User: The target is a DUF695 domain-containing protein from Nocardioidaceae, possibly just one domain of it.

Target sequence: MTSLPPVHTQSDLLAVWRQLMEPLGFGGSSVWMLRIQPDRAVVPQVVEIAEVEGPPEPDLTESFAEVLRLLDQDDPGHAYAFLRSRPGTGTADHTDRAWAAFLYDAGRVAGVGVEVVHLATDADVVPLPLDEIGLGRTA

Starting antibody Fv: VH: QVQLQESGPGLVKPSETLSLTCAVSGYLISFLRFVGWIRQPPGKGLEWIGSIFEDGSTKYNPSLKSRVTISVDTSKNQFSLKLSSVTAADTAVYYCAGAKPPMHALLNWGQGTLVTVSS VL: QSVLTQPPSVSAAPGQKVTISCSGSSSTMGNDYVSWYQQLPGTAPKLLIYDAKIRPSGIPDRFSGSKSGTSATLGITGLQTGDEADYYCGTLDSSDLYVFGGGTKLEIK

A model of the two together, with the target as the first chain:
Amino acid sequence: MTSLPPVHTQSDLLAVWRQLMEPLGFGGSSVWMLRIQPDRAVVPQVVEIAEVEGPPEPDLTESFAEVLRLLDQDDPGHAYAFLRSRPGTGTADHTDRAWAAFLYDAGRVAGVGVEVVHLATDADVVPLPLDEIGLGRTA
Amino acid sequence: QVQLQESGPGLVKPSETLSLTCAVSGYLISFLRFVGWIRQPPGKGLEWIGSIFEDGSTKYNPSLKSRVTISVDTSKNQFSLKLSSVTAADTAVYYCAGAKPPMHALLNWGQGTLVTVSS
Amino acid sequence: QSVLTQPPSVSAAPGQKVTISCSGSSSTMGNDYVSWYQQLPGTAPKLLIYDAKIRPSGIPDRFSGSKSGTSATLGITGLQTGDEADYYCGTLDSSDLYVFGGGTKLEIK
Repeated sequence: MTSLPPVHTQSDLLAVWRQLMEPLGFGGSSVWMLRIQPDRAVVPQVVEIAEVEGPPEPDLTESFAEVLRLLDQDDPGHAYAFLRSRPGTGTADHTDRAWAAFLYDAGRVAGVGVEVVHLATDADVVPLPLDEIGLGRTA
Repeated sequence: QVQLQESGPGLVKPSETLSLTCAVSGYLISFLRFVGWIRQPPGKGLEWIGSIFEDGSTKYNPSLKSRVTISVDTSKNQFSLKLSSVTAADTAVYYCAGAKPPMHALLNWGQGTLVTVSS
Repeated sequence: QSVLTQPPSVSAAPGQKVTISCSGSSSTMGNDYVSWYQQLPGTAPKLLIYDAKIRPSGIPDRFSGSKSGTSATLGITGLQTGDEADYYCGTLDSSDLYVFGGGTKLEIK
């Protein structure tokens, strides 16, 4: 294999994240970023934001959105895929959902496409879709 | 499944260059933190030869540095070792290995290939 | 020459436990990148423990790691005859040079 398969579906993206993150077993918490070209090829670079143990600070959304805008200016039409990794075998918790919500929100503010966010724990790699992270309160 | 496989001649004459290639499958080499070569003379311990990092920088064992070149070919998903001016002391099993994020440890190893330096 | 020091051998009976030490310096052990490798006879090394104490999935929990200062320890409990192997510590030092310990032969008697 000399390249990753293109990412057309959430299932494709999950397979990419499993390939990158397995074997599981984490000593700390990170957020990972991949970029996907307009033709759906995965850019062969992964970026790690390490040491993100607690939930995101409320005022980081604009700062992170500005980073995404700058990336989009350099390579227009890319989509952004994020994964949170952390220790423990439990299902998504408040902090996991807070990170996913933050990443979706930063993408919205930046005007870039954010793929389904994923979570890697010591037990599994799972999606955290926007409609499952608690943003559907009141209409 | 990530797999690494060494290939190259098993017999090399003294004073010549030992040349090995490691083919990586199941994972893109550009996602590894670093890849490198380790050798083990018969009955002895592991000796790190050198590594090449994702940014293209190389680090070599100081005792071998003047004779070692490690390079990557991302289009073939391969990396290589050249060790020049070999002697019988370079007879060893040669392993390729890689460090996969988030680790700084050598998670993925080839099966090893014996290289004998003999006339 | 290795700058990580391990005992050359240890031995114990099946079902018992052993520890294997790995001693370094501030340049080799100043971070927590120390790892442990098992090498069964005739095979490539296999990663057991990374970042001093983390087991990748698939490694049994009877293998454990710890580090204090410039010394790291691999613990193996419930020893089985299949654990008879050479064990190496290794680390990425402060200059991004990789360093292995001299290895420890574990004999099961």

Where does the antibody sit?

Reply: It covers the target's N-terminus (M1 to L4), the helix end and loop from Q19 to G27, and a largely hydrophobic patch around W32, L34 and P44 to V46. Every structure and binding outcome here is a computational prediction, not a measurement. Antibody residues are marked HC or LC for heavy or light chain and numbered sequentially along each; unmarked residues are the target's.

User: What does LC P56→Y do in CDR-L2?

Reply: Predicted binding is greatly improved, and the mutation is carried forward. Both side chains rest against P23, but an aromatic ring probably offers that proline a broader stacking face. Removing the antibody's proline may also let the loop resettle. Contacts shift elsewhere too: HC P102 gains M21, while HC G26 and HC Y27 let go of Q19.

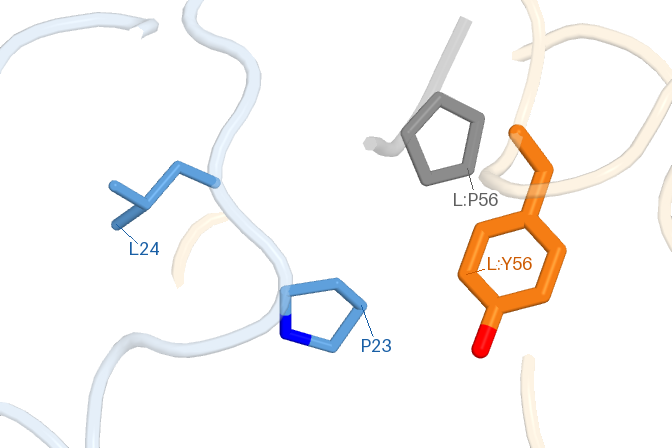
LC P56→Y beside P23 and L24, with the old side chain gray, the new one orange and target residues blue. Each close-up shows one of several predicted models, with close polar atoms joined by dashes; only those that persist from model to model count as bonds in the text.

User: What about adding HC E54→N/LC I54→V, in CDR-H2 and CDR-L2?

Reply: The modelled interface improves, making this the best design so far. LC I54 only grazes F26 and G27, whereas the smaller valine settles against G25. The HC mutation removes a negative charge near hydrophobic V46, though contact remains marginal. Either could be responsible.

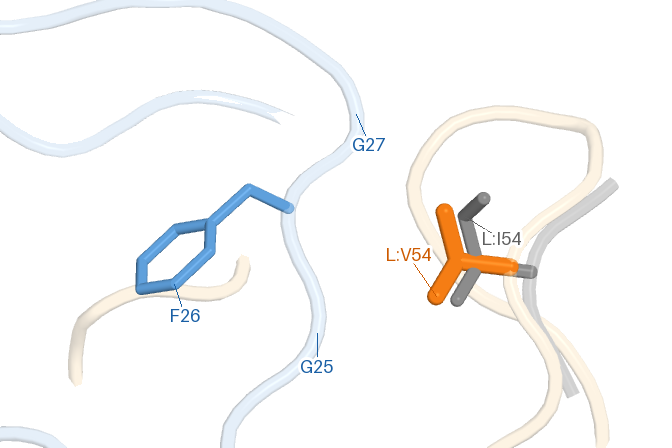
LC I54→V with target G25, F26 and G27.

User: How does HC L28→Y in CDR-H1 fare?

Reply: Predicted binding is reduced, so leucine stays. It lies along T2 and S3 and shares a backbone hydrogen bond with M1. Tyrosine loses that bond, but bonds to the backbone of T2 and L4 and reaches P44. The added contacts don't explain the decline; perhaps the bulky ring displaces the target's N-terminus.

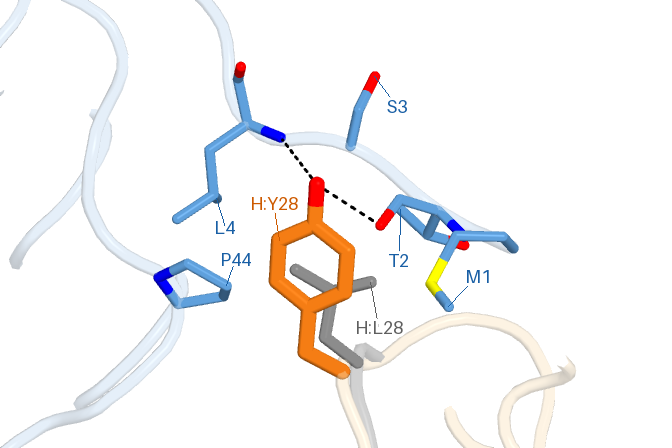
HC L28→Y with target M1 to L4 and P44.

User: And HC F31→Y/HC K100→R, in CDR-H1 and CDR-H3?

Reply: The modelled interface deteriorates sharply, and neither is kept. HC F31 nestles among L4, L20, L34 and P44 to V46; tyrosine hydrogen-bonds to the V43 backbone but loses L34 and V46. HC K100 donates hydrogen bonds to the backbone of L20 and E22, while the longer arginine bonds to Q19 and E22. This mutant alone cannot separate the two effects.

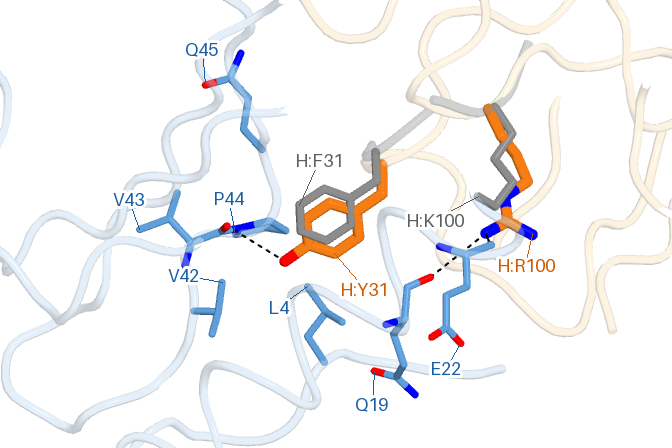
HC F31→Y/HC K100→R with target L4, Q19, E22 and V42 to Q45.

User: What happens with HC N54→D/LC Y56→K?

Reply: The pair is predicted to diminish binding and is dropped. Lysine gives up the tyrosine's contact with P23, consistent with a ring suiting that spot. Aspartate loses the asparagine's faint touch on Q45 and V46 and restores a negative charge, which may also contribute.

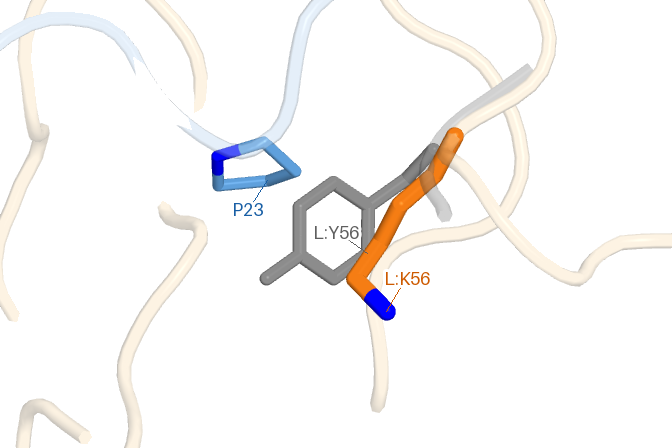
LC Y56→K beside target P23.

User: What about two isoleucines, HC F31→I/HC K100→I?

Reply: Predicted binding is reduced, so neither is adopted. HC I31 remains hydrophobic but falls short of L34 and V46, which phenylalanine reaches. HC I100 has no side-chain donor to replace lysine's bonds to L20 and E22, and merely brushes the loop. Both losses are plausible causes.

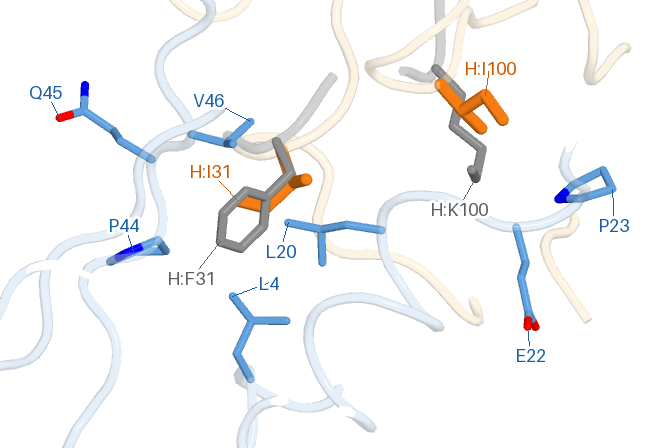
HC F31→I/HC K100→I with target L4, L20, E22, P23 and P44 to V46.

User: How does HC P101→S/LC S57→R, in CDR-H3 and CDR-L2, compare?

Reply: Predicted binding is greatly reduced, and the mutant is set aside. HC S101 touches W32 as the proline does, but LC R57 loses serine's contact with P23. HC K100 also switches a bond from L20 to Q19, and HC P102 leaves F26. Proline's rigidity may hold CDR-H3 in shape, although the large, charged arginine could equally be at fault.

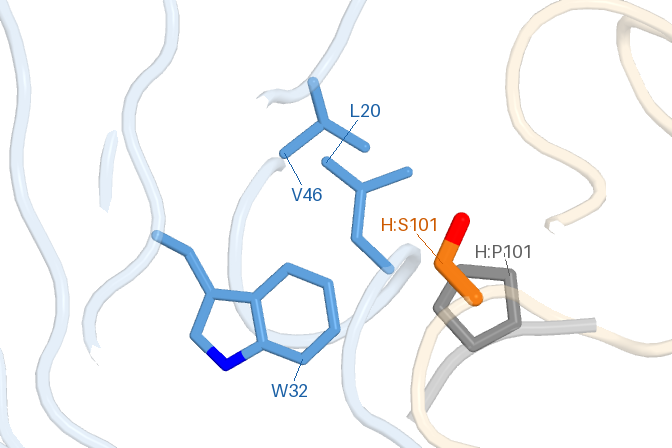
HC P101→S with target L20, W32 and V46.

User: What does HC L28→D/HC F31→L do?

Reply: Predicted binding is essentially unchanged, so the best design so far stands. HC D28 trades leucine's N-terminal contacts for a backbone bond with T2. HC L31 keeps L4, L20 and P44 but misses L34, Q45 and V46. Elsewhere, HC Y27 leaves L20 and HC H104 gains a hydrogen bond to E48, which might offset the thinner packing.

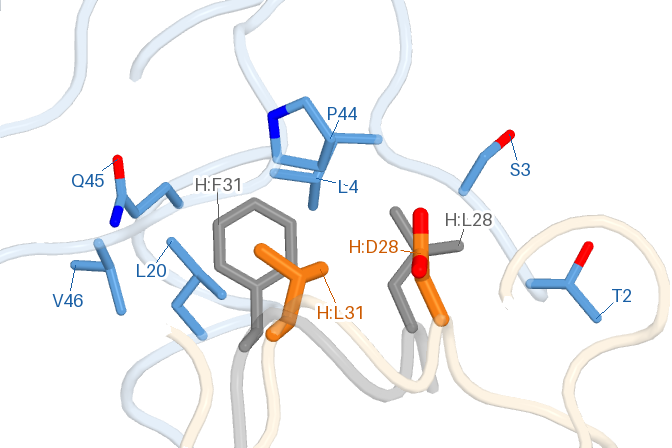
HC L28→D/HC F31→L with target T2 to L4, L20 and P44 to V46.

User: And HC Y27→H/HC F31→Y, both in CDR-H1?

Reply: The modelled interface deteriorates, and both are discarded. HC Y27 lies against M1 and L20 and hydrogen-bonds to the backbone of each, whereas the smaller histidine only skims T2, Q19 and L20. HC Y31 again loses L34 and V46, so packing suffers at both positions.

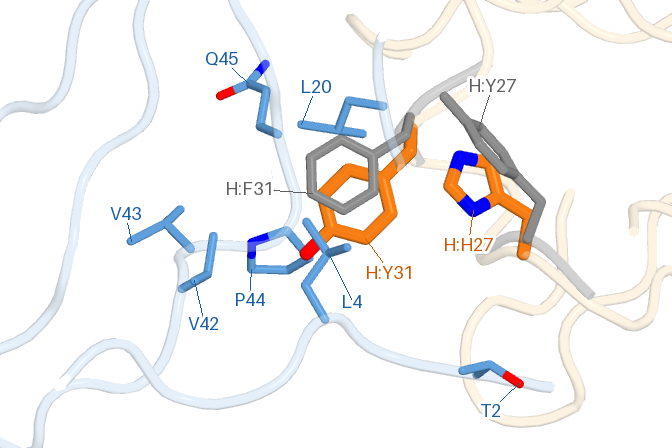
HC Y27→H/HC F31→Y with target T2, L4, L20 and V42 to Q45.

User: What comes of HC K100→R/LC D51→H?

Reply: This mutant is predicted to diminish binding greatly and is not kept. In CDR-L2, LC H51 sits against G27, which aspartate hardly reaches. HC R100 again bonds to Q19 in place of L20 while keeping E22. Two large declines sharing this arginine suggest that its broad guanidinium group fits the helix end poorly, though neither isolates it.

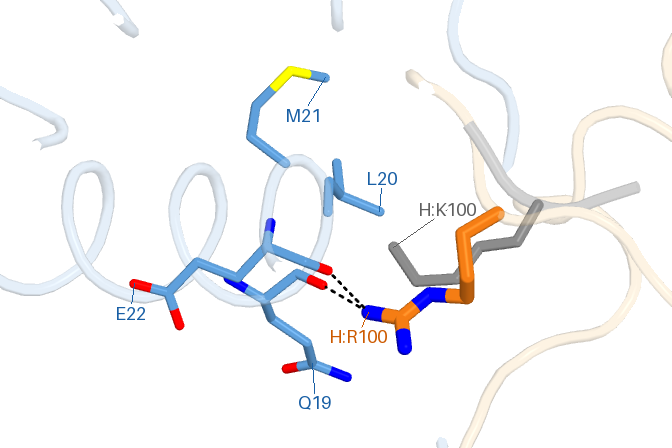
HC K100→R with target Q19 to E22.

User: What about HC Y27→E on its own?

Reply: Predicted binding is reduced, so tyrosine remains. Glutamate hydrogen-bonds to Q19 but forfeits the packing and backbone bonds with M1 and L20. Those nonpolar side chains probably suit an aromatic ring better than a carboxylate, and the histidine mutant hints that reach matters too.

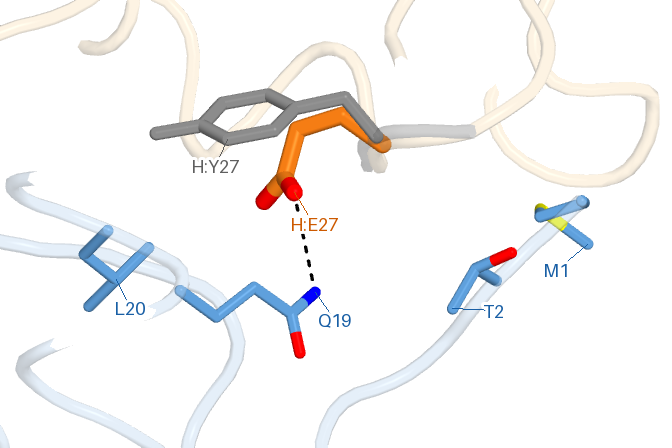
HC Y27→E with target M1, T2, Q19 and L20.

User: How does HC L28→V/HC F31→Y turn out?

Reply: Predicted binding is about the same, and the pair is not carried forward. HC V28 lies along M1 to S3 without leucine's backbone bond. HC Y31 loses L34 but this time keeps V46 while bonding to the V43 backbone. Tyrosine can therefore be accommodated, which suggests that its partner mutations account for much of the earlier declines.

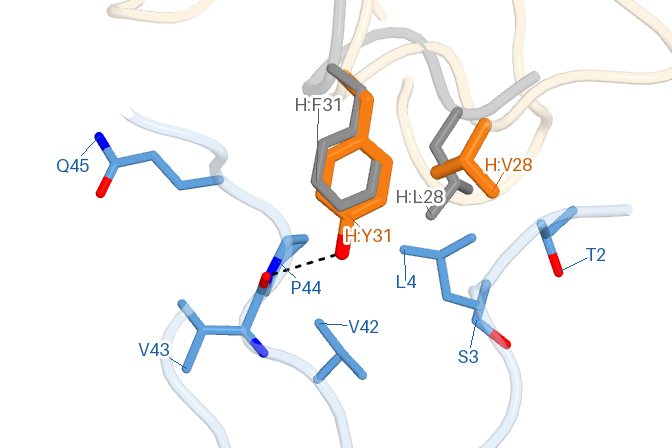
HC L28→V/HC F31→Y with target T2 to L4 and V42 to Q45.

User: And HC S30→T in CDR-H1?

Reply: It leaves predicted binding effectively unchanged, and serine stays. Both hydroxyl-bearing residues hydrogen-bond to the P44 backbone. Threonine, with its extra methyl group, also leans on that proline, to no evident benefit.

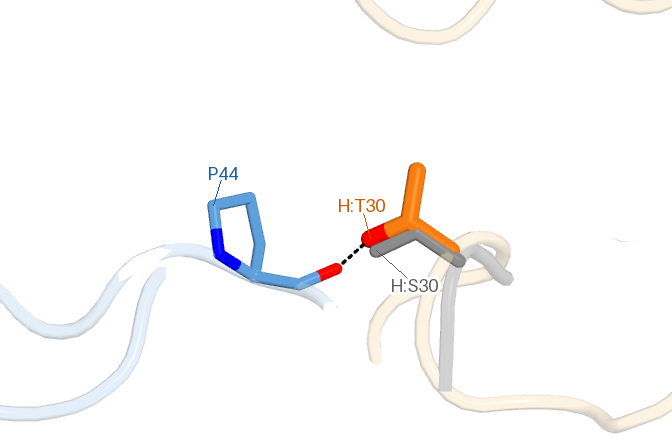
HC S30→T beside target P44.

User: What is the effect of LC Y50→W/LC Y56→L?

Reply: The modelled interface deteriorates severely, so both tyrosines are retained. LC Y50, a framework residue, touches G25 and hydrogen-bonds to its backbone; tryptophan extends to F26 but lacks the hydroxyl and loses the bond. LC L56 scarcely meets P23, where tyrosine rests its ring. Hydrophobicity alone seems insufficient, though each mutation's share is unknown.

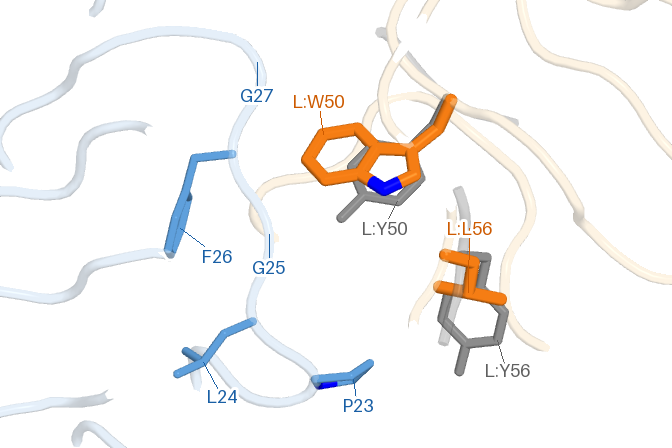
LC Y50→W/LC Y56→L with target P23 to G27.

User: What about HC P102→H/HC L106→A in CDR-H3?

Reply: The pair is predicted to boost binding, and both are kept. Histidine preserves proline's packing against M21, F26 and W32 and adds hydrogen bonds to the backbone of M21 and P23, which proline cannot donate. HC P101 gains V46, while HC S30 and HC K100 lose their bonds to P44 and L20, respectively. Neither residue at HC 106 contacts the target consistently, so histidine is the likelier cause, but alanine could help indirectly.

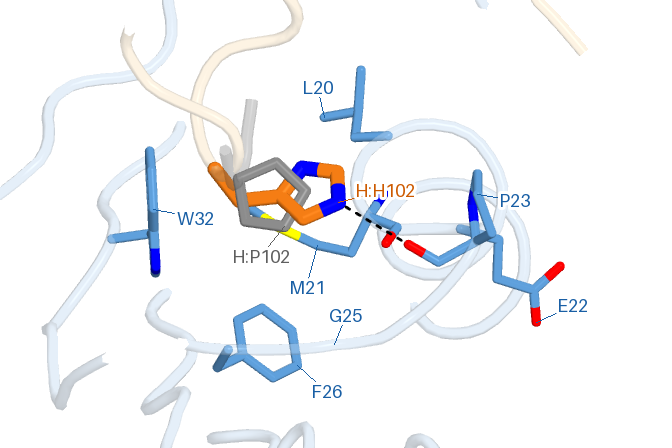
HC P102→H with target L20 to P23, G25, F26 and W32.

User: Which design is best overall?

Reply: The one carrying HC E54→N/HC P102→H/HC L106→A/LC I54→V/LC P56→Y. Its predicted binding is greatly improved over the start, and its interface is modelled with confidence.

Final sequence: VH: QVQLQESGPGLVKPSETLSLTCAVSGYLISFLRFVGWIRQPPGKGLEWIGSIFNDGSTKYNPSLKSRVTISVDTSKNQFSLKLSSVTAADTAVYYCAGAKPHMHAALNWGQGTLVTVSS VL: QSVLTQPPSVSAAPGQKVTISCSGSSSTMGNDYVSWYQQLPGTAPKLLIYDAKVRYSGIPDRFSGSKSGTSATLGITGLQTGDEADYYCGTLDSSDLYVFGGGTKLEIK

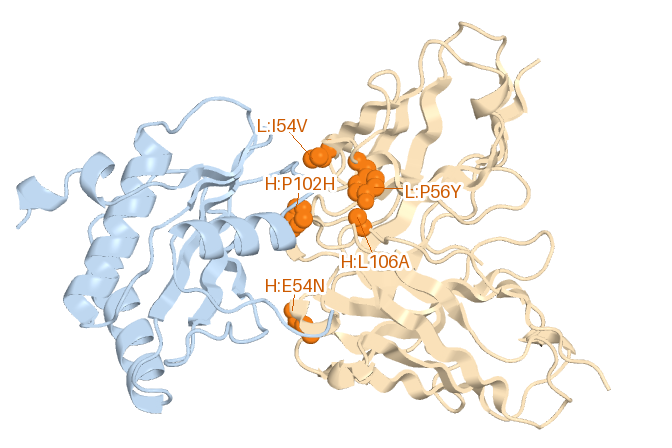
The whole final complex, with the target pale blue, the antibody pale orange and side chains that differ from the start as orange spheres.

User: So what does this target want from a binder?

Reply: The predictions favor rings against its nonpolar surfaces and hydrogen-bond donors facing its exposed backbone. The clearest single gain is tyrosine at LC 56, against P23. Along the same stretch, they favor tyrosine at HC 27 for L20 and, on evidence from paired mutations, lysine at HC 100 for E22, histidine at HC 102 for M21, P23, F26 and W32, and tyrosine at LC 50 with a compact valine at LC 54 for G25.

The hydrophobic patch is covered by proline at HC 101 and phenylalanine at HC 31, although leucine and tyrosine are tolerated at HC 31 in some pairings. Either serine or threonine serves at HC 30, and a neutral residue may be preferable at HC 54.

The predictions argue directly against tyrosine at HC 28 and glutamate at HC 27. Less certainly, they argue against replacing HC K100, especially with arginine, removing the ring at LC 56, or combining serine at HC 101 with arginine at LC 57.